# Reading a Nanobody's Grip on a YdhG-like Domain

The surface we study today is a patch of helices and neighbouring loops, partly greasy and partly polar. It belongs to the YdhG-like domain-containing protein, a bacterial target, and the binder covering it is a nanobody. Structures and effects alike are computed from models of the interface, not measured by experiment.

Target sequence: MAELKTKASAESLDEFLGSLIEKRAHESRILLELFAQYTQVPPKVWGGKMIGFGQYHYRYDSGREGDWFVTGFAPARARLSIYIMPGFESLQPLLQKLGKHKTGSSCLYINKLQDVDLEVLGQIIAESCAIMSQRYESIEI

Starting binder, our first parent sequence: DVQLQESGGGLVQAGGSLRLSCAASGSLLSFYVVGWWRQAPGKEREFVARISSSGNTYLADSVKGRFTISIDSAENTLALQMNRLKPEDTAVYYCFAITWDKYWGQGTQVTVSS

Folding the sequences together gives this model.
């Protein structure tokens, strides 16, 4: 499978934001600032669709391996996806304070940023990064 | 390209104060976050404080209550006010900024004598 392309420049961020409807572009600017605060690393555009922060190397027992971002988000017309790679088992107290959301295995789904407390979301991001740093030797965050 | 330059370091007695400044070649408010790290001799670089373009601040536990971070938008300078300094605050202090890339200043030495 082809490896996802990453881009890290002012031009690539402007192109990404310009591809979004105004509501999602506005929310994405807020998220860019929030993630930069809590990860302290610059954003990269992944696959033209996702904004990722940091990088780690994974290796499964099946032999599948690769690189991925530590955390990030993807705006879509219907919802915002927030990538919380370690999952949510230890994050339940923060999720209870967050506001309206749904979860998958490693995704937090938010209809609109107005539905959530951004300080709590920042704490979720920070805790996710701490968990990932404990799990992976080859982590950049 | 962005240039960051620290100033205000020096020698101070324990319990004293210093104010560090960081000047930028571009507008500080155009970055997502700006702040300070420090490195003492023989130690890893340590986070000190950050401030976002919207004014949200966060300080490391070791300096909370003693240090204050701010942006002077009229002067386009980032400041770190350091009060009640301790010998363990002795380090080179680096200004940093993040947007689509991460930028560092050259560092300024702070020495706190017993």
């Amino acid at each position: 499978m082809a490896e996802l392309k990453t881009k890290a420049s002012a031009e690539s961020l402007d192109e990404f934001l310009g591809s979004l409807i105004e509501k999602r572009a506005h929310e994405s600017r807020i998220l860019l600032e929030l993630f930069a605060q809590y990860t302290q690393v610059p954003p990269k555009v992944w696959g033209g669709k996702m904004i990722g922060f940091g990088q780690y190397h994974y290796r499964y027992d099946s032999g599948r391996e690769g690189d991925w971002f530590v955390t990030g988000f993807a705006p879509a017309r219907a919802r915002l996806s927030i990538y919380i790679m370690p999952g949510f088992e230890s994050l339940q107290p923060l999720l209870q304070k967050l506001g309206k959301h749904k979860t998958g295995s490693s995704c937090l789904y938010i209809n609109k940023l107005q539905d959530v407390d951004l300080e709590v979301l920042g704490q979720i991001i920070a805790e996710s990064c701490a968990i990932m740093s404990q799990r992976y030797e080859s982590i950049e965050i | 390209d962005v240039q960051l330059q620290e100033s205000g370091g020096g020698l101070v007695q324990a319990g004293g104060s210093l104010r560090l400044s960081c000047a930028a070649s571009g507008s500080l408010l155009s970055f997502y976050v700006v702040g300070w790290w420090r490195q003492a001799p023989g130690k890893e670089r340590e986070f000190v404080a950050r401030i976002s373009s919207s004014g949200n601040t966060y300080l490391a536990d070791s300096v909370k209550g003693r240090f204050t971070i701010s942006i002077d938008s009229a002067e386009n300078t980032l400041a770190l006010q350091m009060n009640r300094l301790k010998p363990e605050d002795t380090a080179v202090y680096y200004c940093f900024a993040i947007t689509w890339d991460k930028y560092w200043g050259q560092g300024t030495q702070v020495t706190v004598s017993s």

Residues are counted sequentially along each chain, not by an antibody numbering scheme.

In the starting model, the binder's first loop sets Tyr32 against target Leu32, Glu33, Ala36 and Pro43. In its second loop, Arg50 hydrogen-bonds to the backbone of target Gln37, while Ser52, Ser53 and Ser54 hydrogen-bond to target Glu33. Its third loop covers the target's Gln40-Pro42 stretch and reaches Ser9 and Ala10. What happens when we change the pieces?

## 1. Arg50Glu + Phe96Tyr

Is binding better after Arg50Glu + Phe96Tyr, or not? In the parent sequence, second-loop Arg50 lies along target Gln37 and its side chain hydrogen-bonds to that residue's backbone. Third-loop Phe96 only grazes target Gln40.

Result: Not better; binding is predicted to be far worse, so the parent sequence stays. The model finds no dependable placement, leaving no new contacts to read. The likeliest reason is the reversal of charge at 50, though the pair is untested separately.

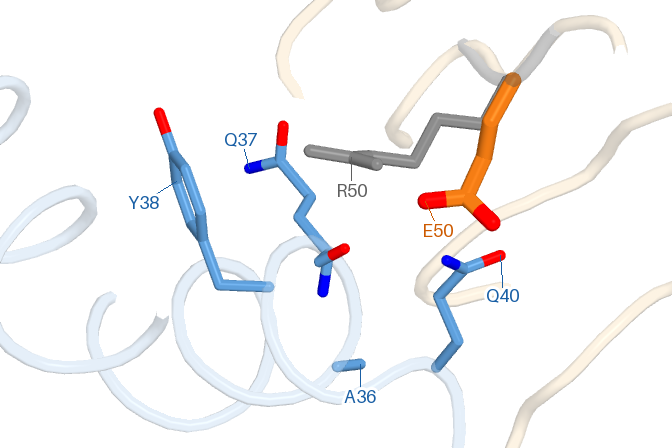
Close-up of Arg50Glu laid onto the earlier design's pose, old side chain gray, new one orange, and target residues Ala36, Gln37, Tyr38 and Gln40 blue. Here and below, any dashes link polar atoms that lie close in one sampled model; a bond that most other predictions lack is treated as absent in the text.

## 2. Arg50Gly + Ile98Leu

Could Arg50Gly + Ile98Leu weaken the interaction with the target? Arg50 holds target Gln37 as before. Ile98, in the third loop, nestles against target Gln40, Val41 and Pro42.

Result: Yes, it is predicted to weaken it, and by a large margin; the parent sequence stays. Again no reliable placement emerges. Glycine has no side chain with which to replace arginine's hydrogen bond, which may matter most, but the leucine's share is unknown.

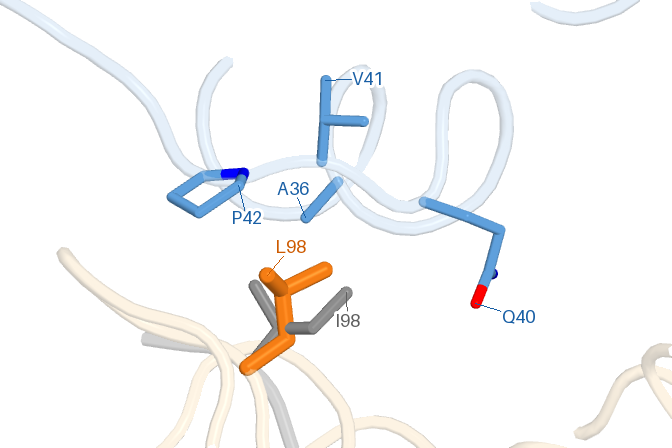
Close-up of Ile98Leu with target residues Ala36, Gln40, Val41 and Pro42.

## 3. Val33Met

True or false: the Val33Met variant would outperform the parent sequence in binding the target? Val33 sits in the first loop, its small side chain against target Ala36.

Result: False; it is predicted to underperform badly, and the parent sequence stays. The model cannot settle on a trustworthy position. With just one replacement, the loss belongs to position 33; perhaps methionine's longer side chain does not fit where valine does.

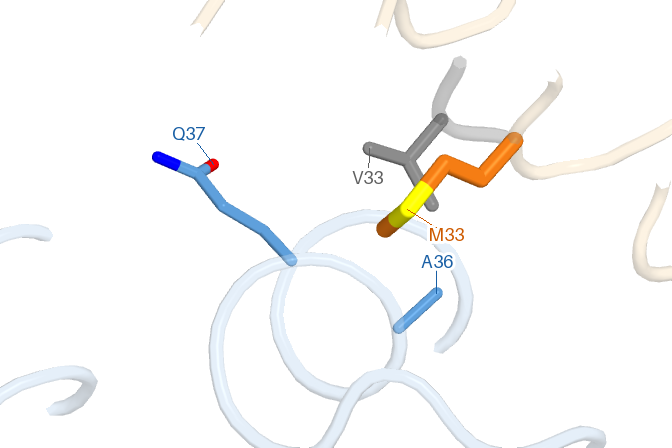
Close-up of Val33Met with target residues Ala36 and Gln37.

## 4. Tyr58His + Trp100Tyr

Does Tyr58His + Trp100Tyr give the target a stronger partner than the parent sequence? Tyr58, at the edge of the second loop, has no steady target contact. Trp100, in the third loop, leans on target Ser9 and Ala10.

Result: Yes, a stronger partner by prediction, and this variant becomes the parent sequence. Tyr100 keeps both of tryptophan's contacts, His58 still has none, and the backbone of Ser53 gains a hydrogen bond to target Glu33. A smaller aromatic side chain seems sufficient at 100, but the gain cannot be divided between the two replacements.

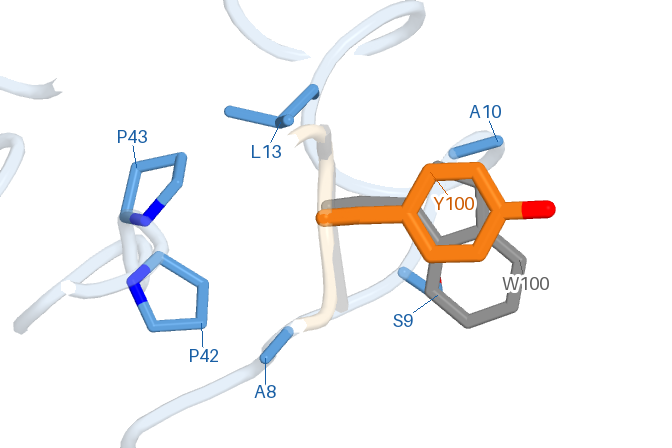
Close-up of Trp100Tyr with target residues Ala8, Ser9, Ala10, Leu13, Pro42 and Pro43.

## 5. Val34Ser + Ile98Val + Thr99Asn + Asp101Gly

Could Val34Ser + Ile98Val + Thr99Asn + Asp101Gly boost the binder's hold on the target? Val34 makes no steady contact. Ile98 covers target Gln40, Val41 and Pro42; Thr99 skims Pro42 and Pro43, and Asp101 skims Pro42.

Result: Yes, it is predicted to boost binding, and the variant is carried forward as the parent sequence. The four positions keep essentially the same contacts, while the unchanged Phe96 now settles against target Gln40. Valine is still greasy enough for its spot, it seems, but the contacts do not show which replacement helps.

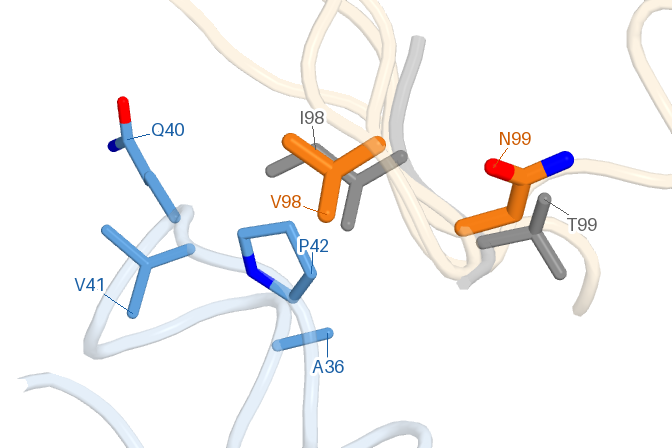
Close-up of Ile98Val and Thr99Asn with target residues Ala36, Gln40, Val41 and Pro42.

## 6. Ser53Met

Is binding better after Ser53Met, or not? Ser53, in the second loop, hydrogen-bonds to target Glu33.

Result: Better, yes, by prediction; this variant is the new parent sequence. Met53 gives up the hydrogen bond and lies against Glu33 instead, while Ser52 and Ser54 still bond to that residue. The longer side chain probably offers more contact than the lost bond was worth.

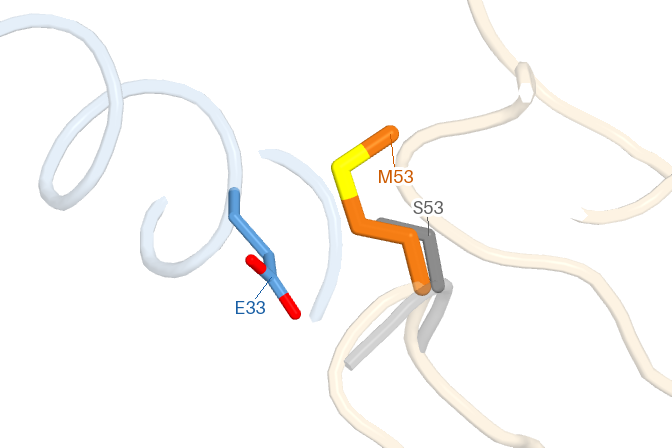
Close-up of Ser53Met with target residue Glu33.

## 7. Phe96Leu

Could Phe96Leu weaken the interaction with the target? Phe96 now rests its aromatic ring against target Gln40.

Result: Yes, it is predicted to weaken it, and the parent sequence stays. Leu96 merely brushes Gln40, and both Phe47 and Lys102 lose their packing against that same residue. Leucine is smaller and has no ring, so it likely fills this spot less well.

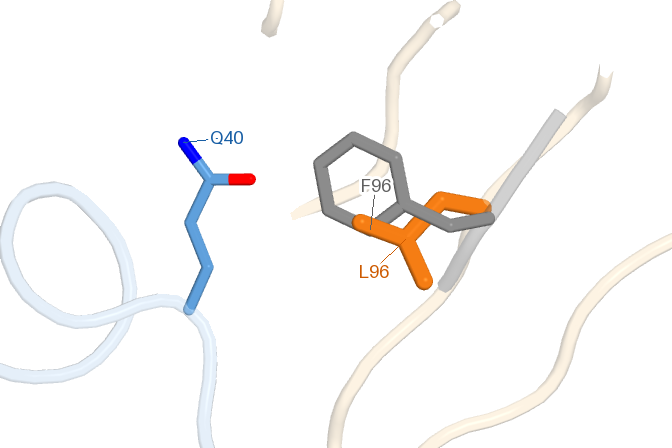
Close-up of Phe96Leu with target residue Gln40.

## 8. Tyr32Leu + Val33Ile + Arg50Val + Tyr100His

True or false: the Tyr32Leu + Val33Ile + Arg50Val + Tyr100His variant would outperform the parent sequence? There, Tyr32 covers target Leu32, Glu33, Ala36 and Pro43; Val33 meets Ala36 and Gln37; Arg50 bonds to the Gln37 backbone; and Tyr100 touches Ala10 and Leu13.

Result: False; it is predicted to be far worse, and the parent sequence stays. The binder shifts to another placement. Leu32 has no steady contact, Ile33 meets target Cys129 and Ala130, and Val50 just grazes Ala130. His100 bonds to the Gln40 backbone, touches Val41 and pairs backbone to backbone with Ile141. Losing arginine's polar, charged group may contribute, but four replacements are entangled.

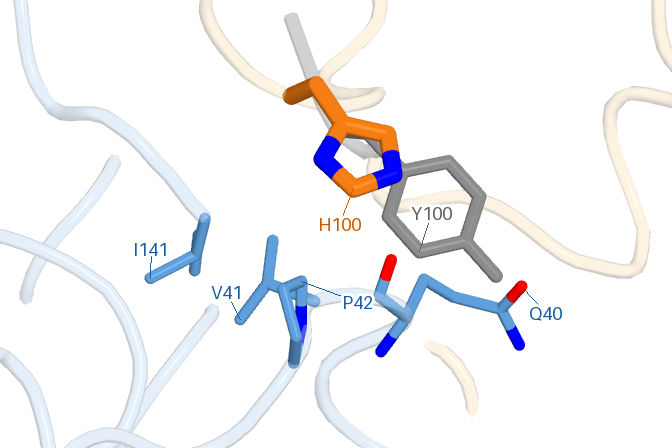
Close-up of Tyr100His, the old binder laid onto the new pose, with target residues Gln40, Val41, Pro42 and Ile141.

## 9. Tyr32Asp

Does Tyr32Asp give the target a stronger partner than the parent sequence? Tyr32 is the broad aromatic contact to target Leu32, Glu33, Ala36 and Pro43.

Result: No, a much weaker one by prediction; the parent sequence stays. No dependable placement survives. This single replacement puts a negative charge where a ring lay beside negatively charged Glu33, a plausible cause.

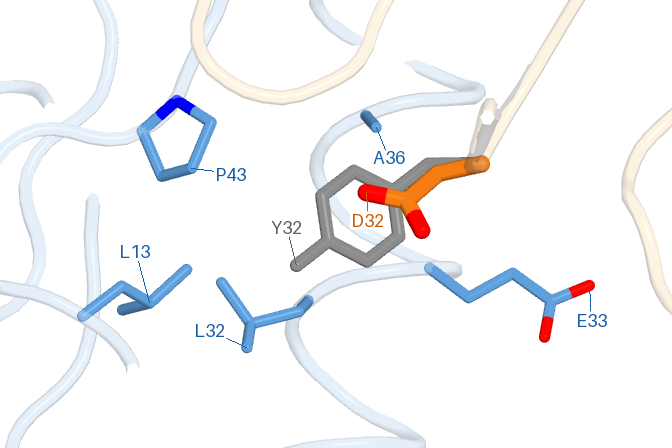
Close-up of Tyr32Asp laid onto the earlier design's pose, with target residues Leu13, Leu32, Glu33, Ala36 and Pro43.

## 10. Tyr32Lys + Val98Trp + Tyr100Phe + Lys102Ile

Could Tyr32Lys + Val98Trp + Tyr100Phe + Lys102Ile boost binding to the target? Tyr32 and Tyr100 hold the contacts already described. Val98 covers target Gln40, Val41 and Pro42, while Lys102 bonds to the Gln40 backbone and lies against Gln40 and Pro42.

Result: No, the prediction is a much weaker hold on the target, and the parent sequence stays. The model offers no reliable placement. Isoleucine cannot supply the side-chain hydrogen bond of Lys102, one possible reason among four changes.

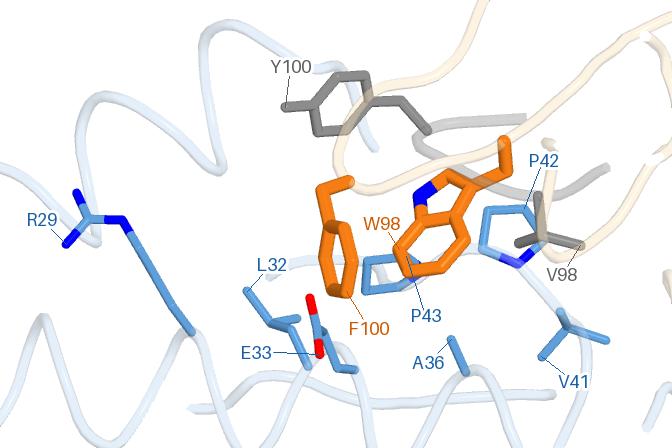
Close-up of Val98Trp and Tyr100Phe with target residues Arg29, Leu32, Glu33, Ala36, Val41, Pro42 and Pro43.

## 11. Val33Arg + Asn99Leu + Tyr100Phe + Gly101Val

Is binding better after Val33Arg + Asn99Leu + Tyr100Phe + Gly101Val, or not? Val33 touches target Ala36 and Gln37, and Tyr100 touches Ala10 and Leu13. Asn99 skims Pro42 and Pro43; Gly101 skims Pro42.

Result: Not better; it is predicted to be far worse, and the parent sequence stays. No trustworthy contacts remain to compare. A long, charged arginine is probably a poor stand-in for compact valine, though the other three changes may also contribute.

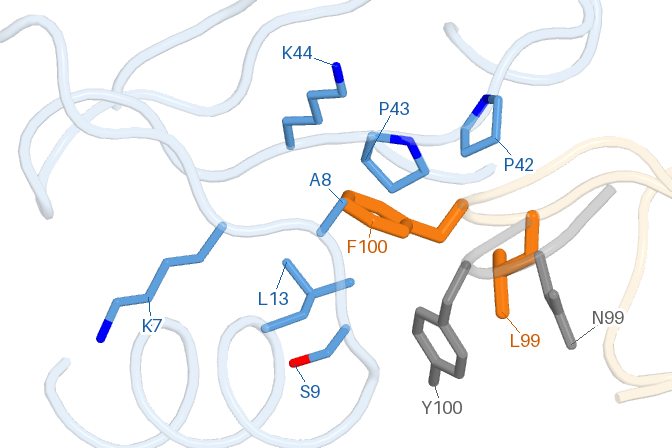
Close-up of Tyr100Phe and Asn99Leu laid onto the earlier design's pose, with target residues Lys7, Ala8, Ser9, Leu13, Pro42, Pro43 and Lys44.

## 12. Tyr32Ile + Phe96Leu

Could Tyr32Ile + Phe96Leu weaken the interaction with the target? Tyr32 spans target Leu32, Glu33, Ala36 and Pro43, and Phe96 rests against Gln40.

Result: Yes, it is predicted to weaken it severely; the parent sequence stays. The binder takes up a different placement, with Ile32 against target Thr39, Gln40, Cys129 and Ile141, and Leu96 without steady contact. Both replacements remove an aromatic ring, which probably costs the original fit.

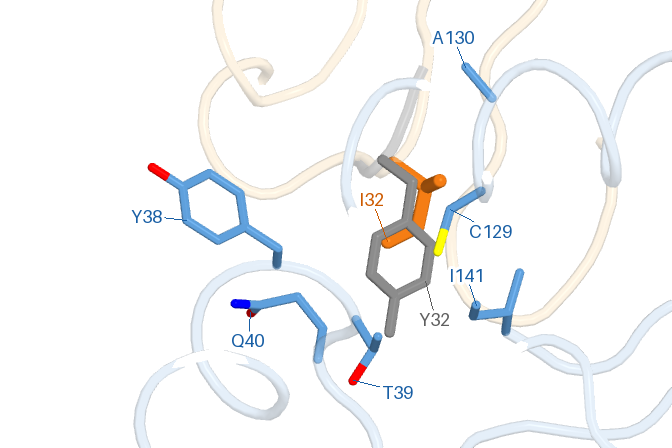
Close-up of Tyr32Ile, the old binder laid onto the new pose, with target residues Tyr38, Thr39, Gln40, Cys129, Ala130 and Ile141.

## 13. Ser30Asp + Tyr32Trp + Asn56Val + Thr57Ile

True or false: the Ser30Asp + Tyr32Trp + Asn56Val + Thr57Ile variant would outperform the parent sequence? Tyr32 makes its usual four contacts, Asn56 skims target Gln37, and Ser30 and Thr57 touch nothing steadily.

Result: False; the two are predicted to tie, and the parent sequence stays. Trp32 keeps tyrosine's contacts and adds target Leu13, and Val56 lies more firmly against Gln37, but Phe47 loses Gln40. Tryptophan's large ring system seems able to do tyrosine's job, if the other changes are not masking a cost.

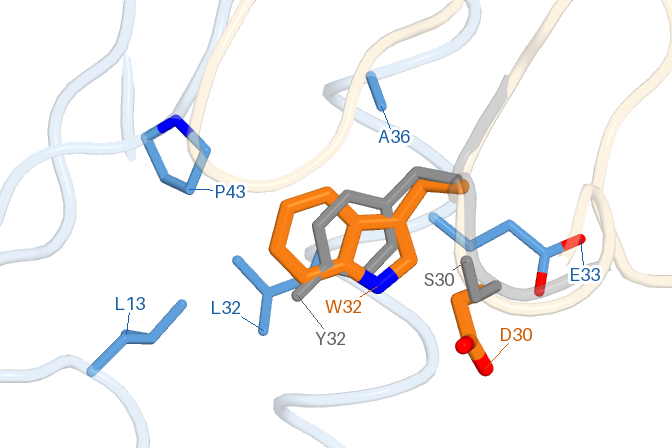
Close-up of Tyr32Trp and Ser30Asp with target residues Leu13, Leu32, Glu33, Ala36 and Pro43.

## 14. Asn99Pro

Does Asn99Pro give the target a stronger partner than the parent sequence? Asn99, in the third loop, only skims target Pro42 and Pro43.

Result: No, a far weaker one by prediction, so the parent sequence stays. Pro99 still skims Pro42, but Tyr32 loses Glu33 and Lys102 loses its packing against Pro42. Proline's rigid backbone may disturb the loop, since the direct contact lost is small.

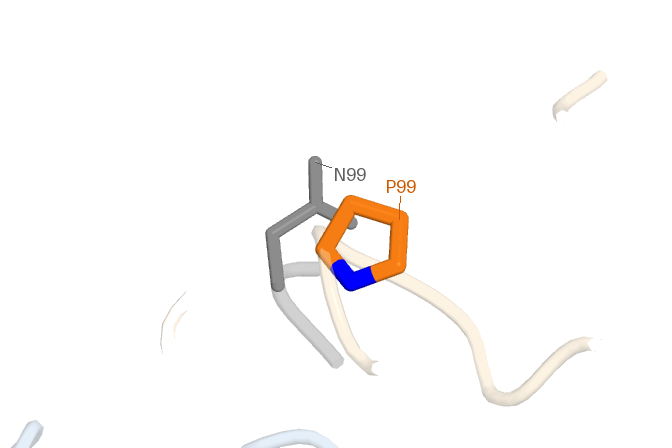
Close-up of Asn99Pro, with no target residue close enough to be drawn.

## 15. Arg50His + Asn56Gln + Tyr100Lys + Lys102Phe

Could Arg50His + Asn56Gln + Tyr100Lys + Lys102Phe boost binding to the target? Arg50 bonds to the Gln37 backbone, Asn56 skims Gln37, Tyr100 touches Ala10 and Leu13, and Lys102 bonds to the Gln40 backbone.

Result: No, weaker binding is predicted, and the parent sequence stays. The placement changes: His50 meets target Arg29, Gln56 has no steady contact, Lys100 pairs backbone to backbone with Leu118, and Phe102 meets Ile30, Leu113 and Gln114. Swapping a ring for a charge at 100, and the reverse at 102, may undo the original match, but no single change can be blamed.

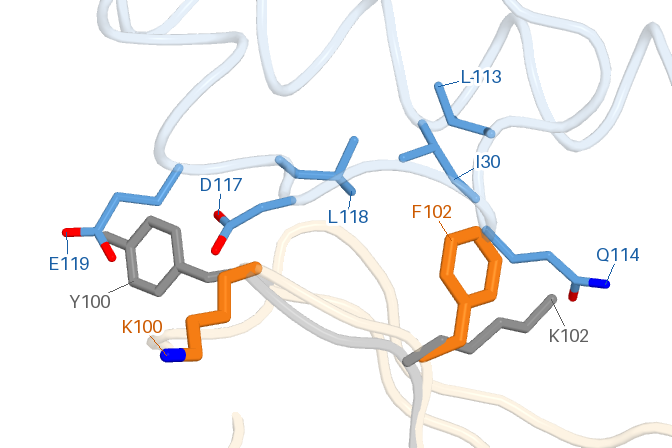
Close-up of Tyr100Lys and Lys102Phe, the old binder laid onto the new pose, with target residues Ile30, Leu113, Gln114, Asp117, Leu118 and Glu119.

## Where we end

The best design is the parent sequence formed at step 6, which joins the replacements of steps 4, 5 and 6. It is predicted to bind far better than the starting binder.

Final sequence: DVQLQESGGGLVQAGGSLRLSCAASGSLLSFYVSGWWRQAPGKEREFVARISMSGNTHLADSVKGRFTISIDSAENTLALQMNRLKPEDTAVYYCFAVNYGKYWGQGTQVTVSS

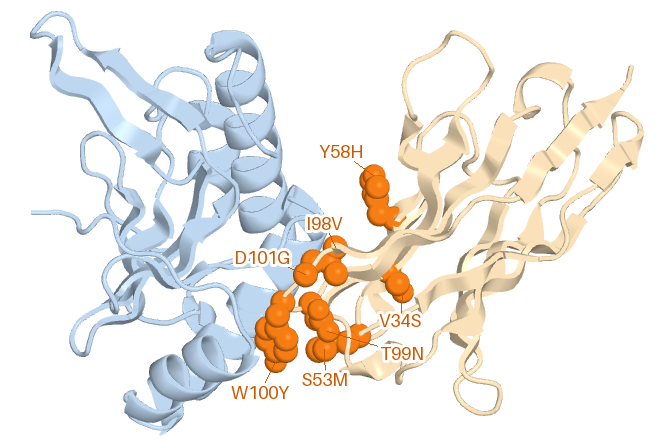
The whole final complex, target pale blue and binder pale orange, with the side chains that differ from the start shown as orange spheres.

## What this target wants from a binder

The predictions favor a large aromatic side chain at 32, spread over target Leu32, Glu33, Ala36 and Pro43. Aspartate alone fails there, and leucine, lysine and isoleucine fail in company, while tryptophan holds level within a group. Position 33 favors compact valine: methionine alone is costly, and isoleucine and arginine appear only in losing groups.

At 50, arginine suits the Gln37 backbone; every substitute tried loses, though always alongside other changes. At 53, methionine against Glu33 is favored over serine, with Ser52 and Ser54 still supplying hydrogen bonds.

In the third loop, phenylalanine at 96 is favored over leucine beside Gln40. Valine serves well at 98 against Gln40, Val41 and Pro42; leucine and tryptophan there occur only in losing groups. Proline at 99 is best avoided. Tyrosine at 100 and lysine at 102 belong to the best design, and their substitutes lose, but only in combinations, so those two preferences remain tentative.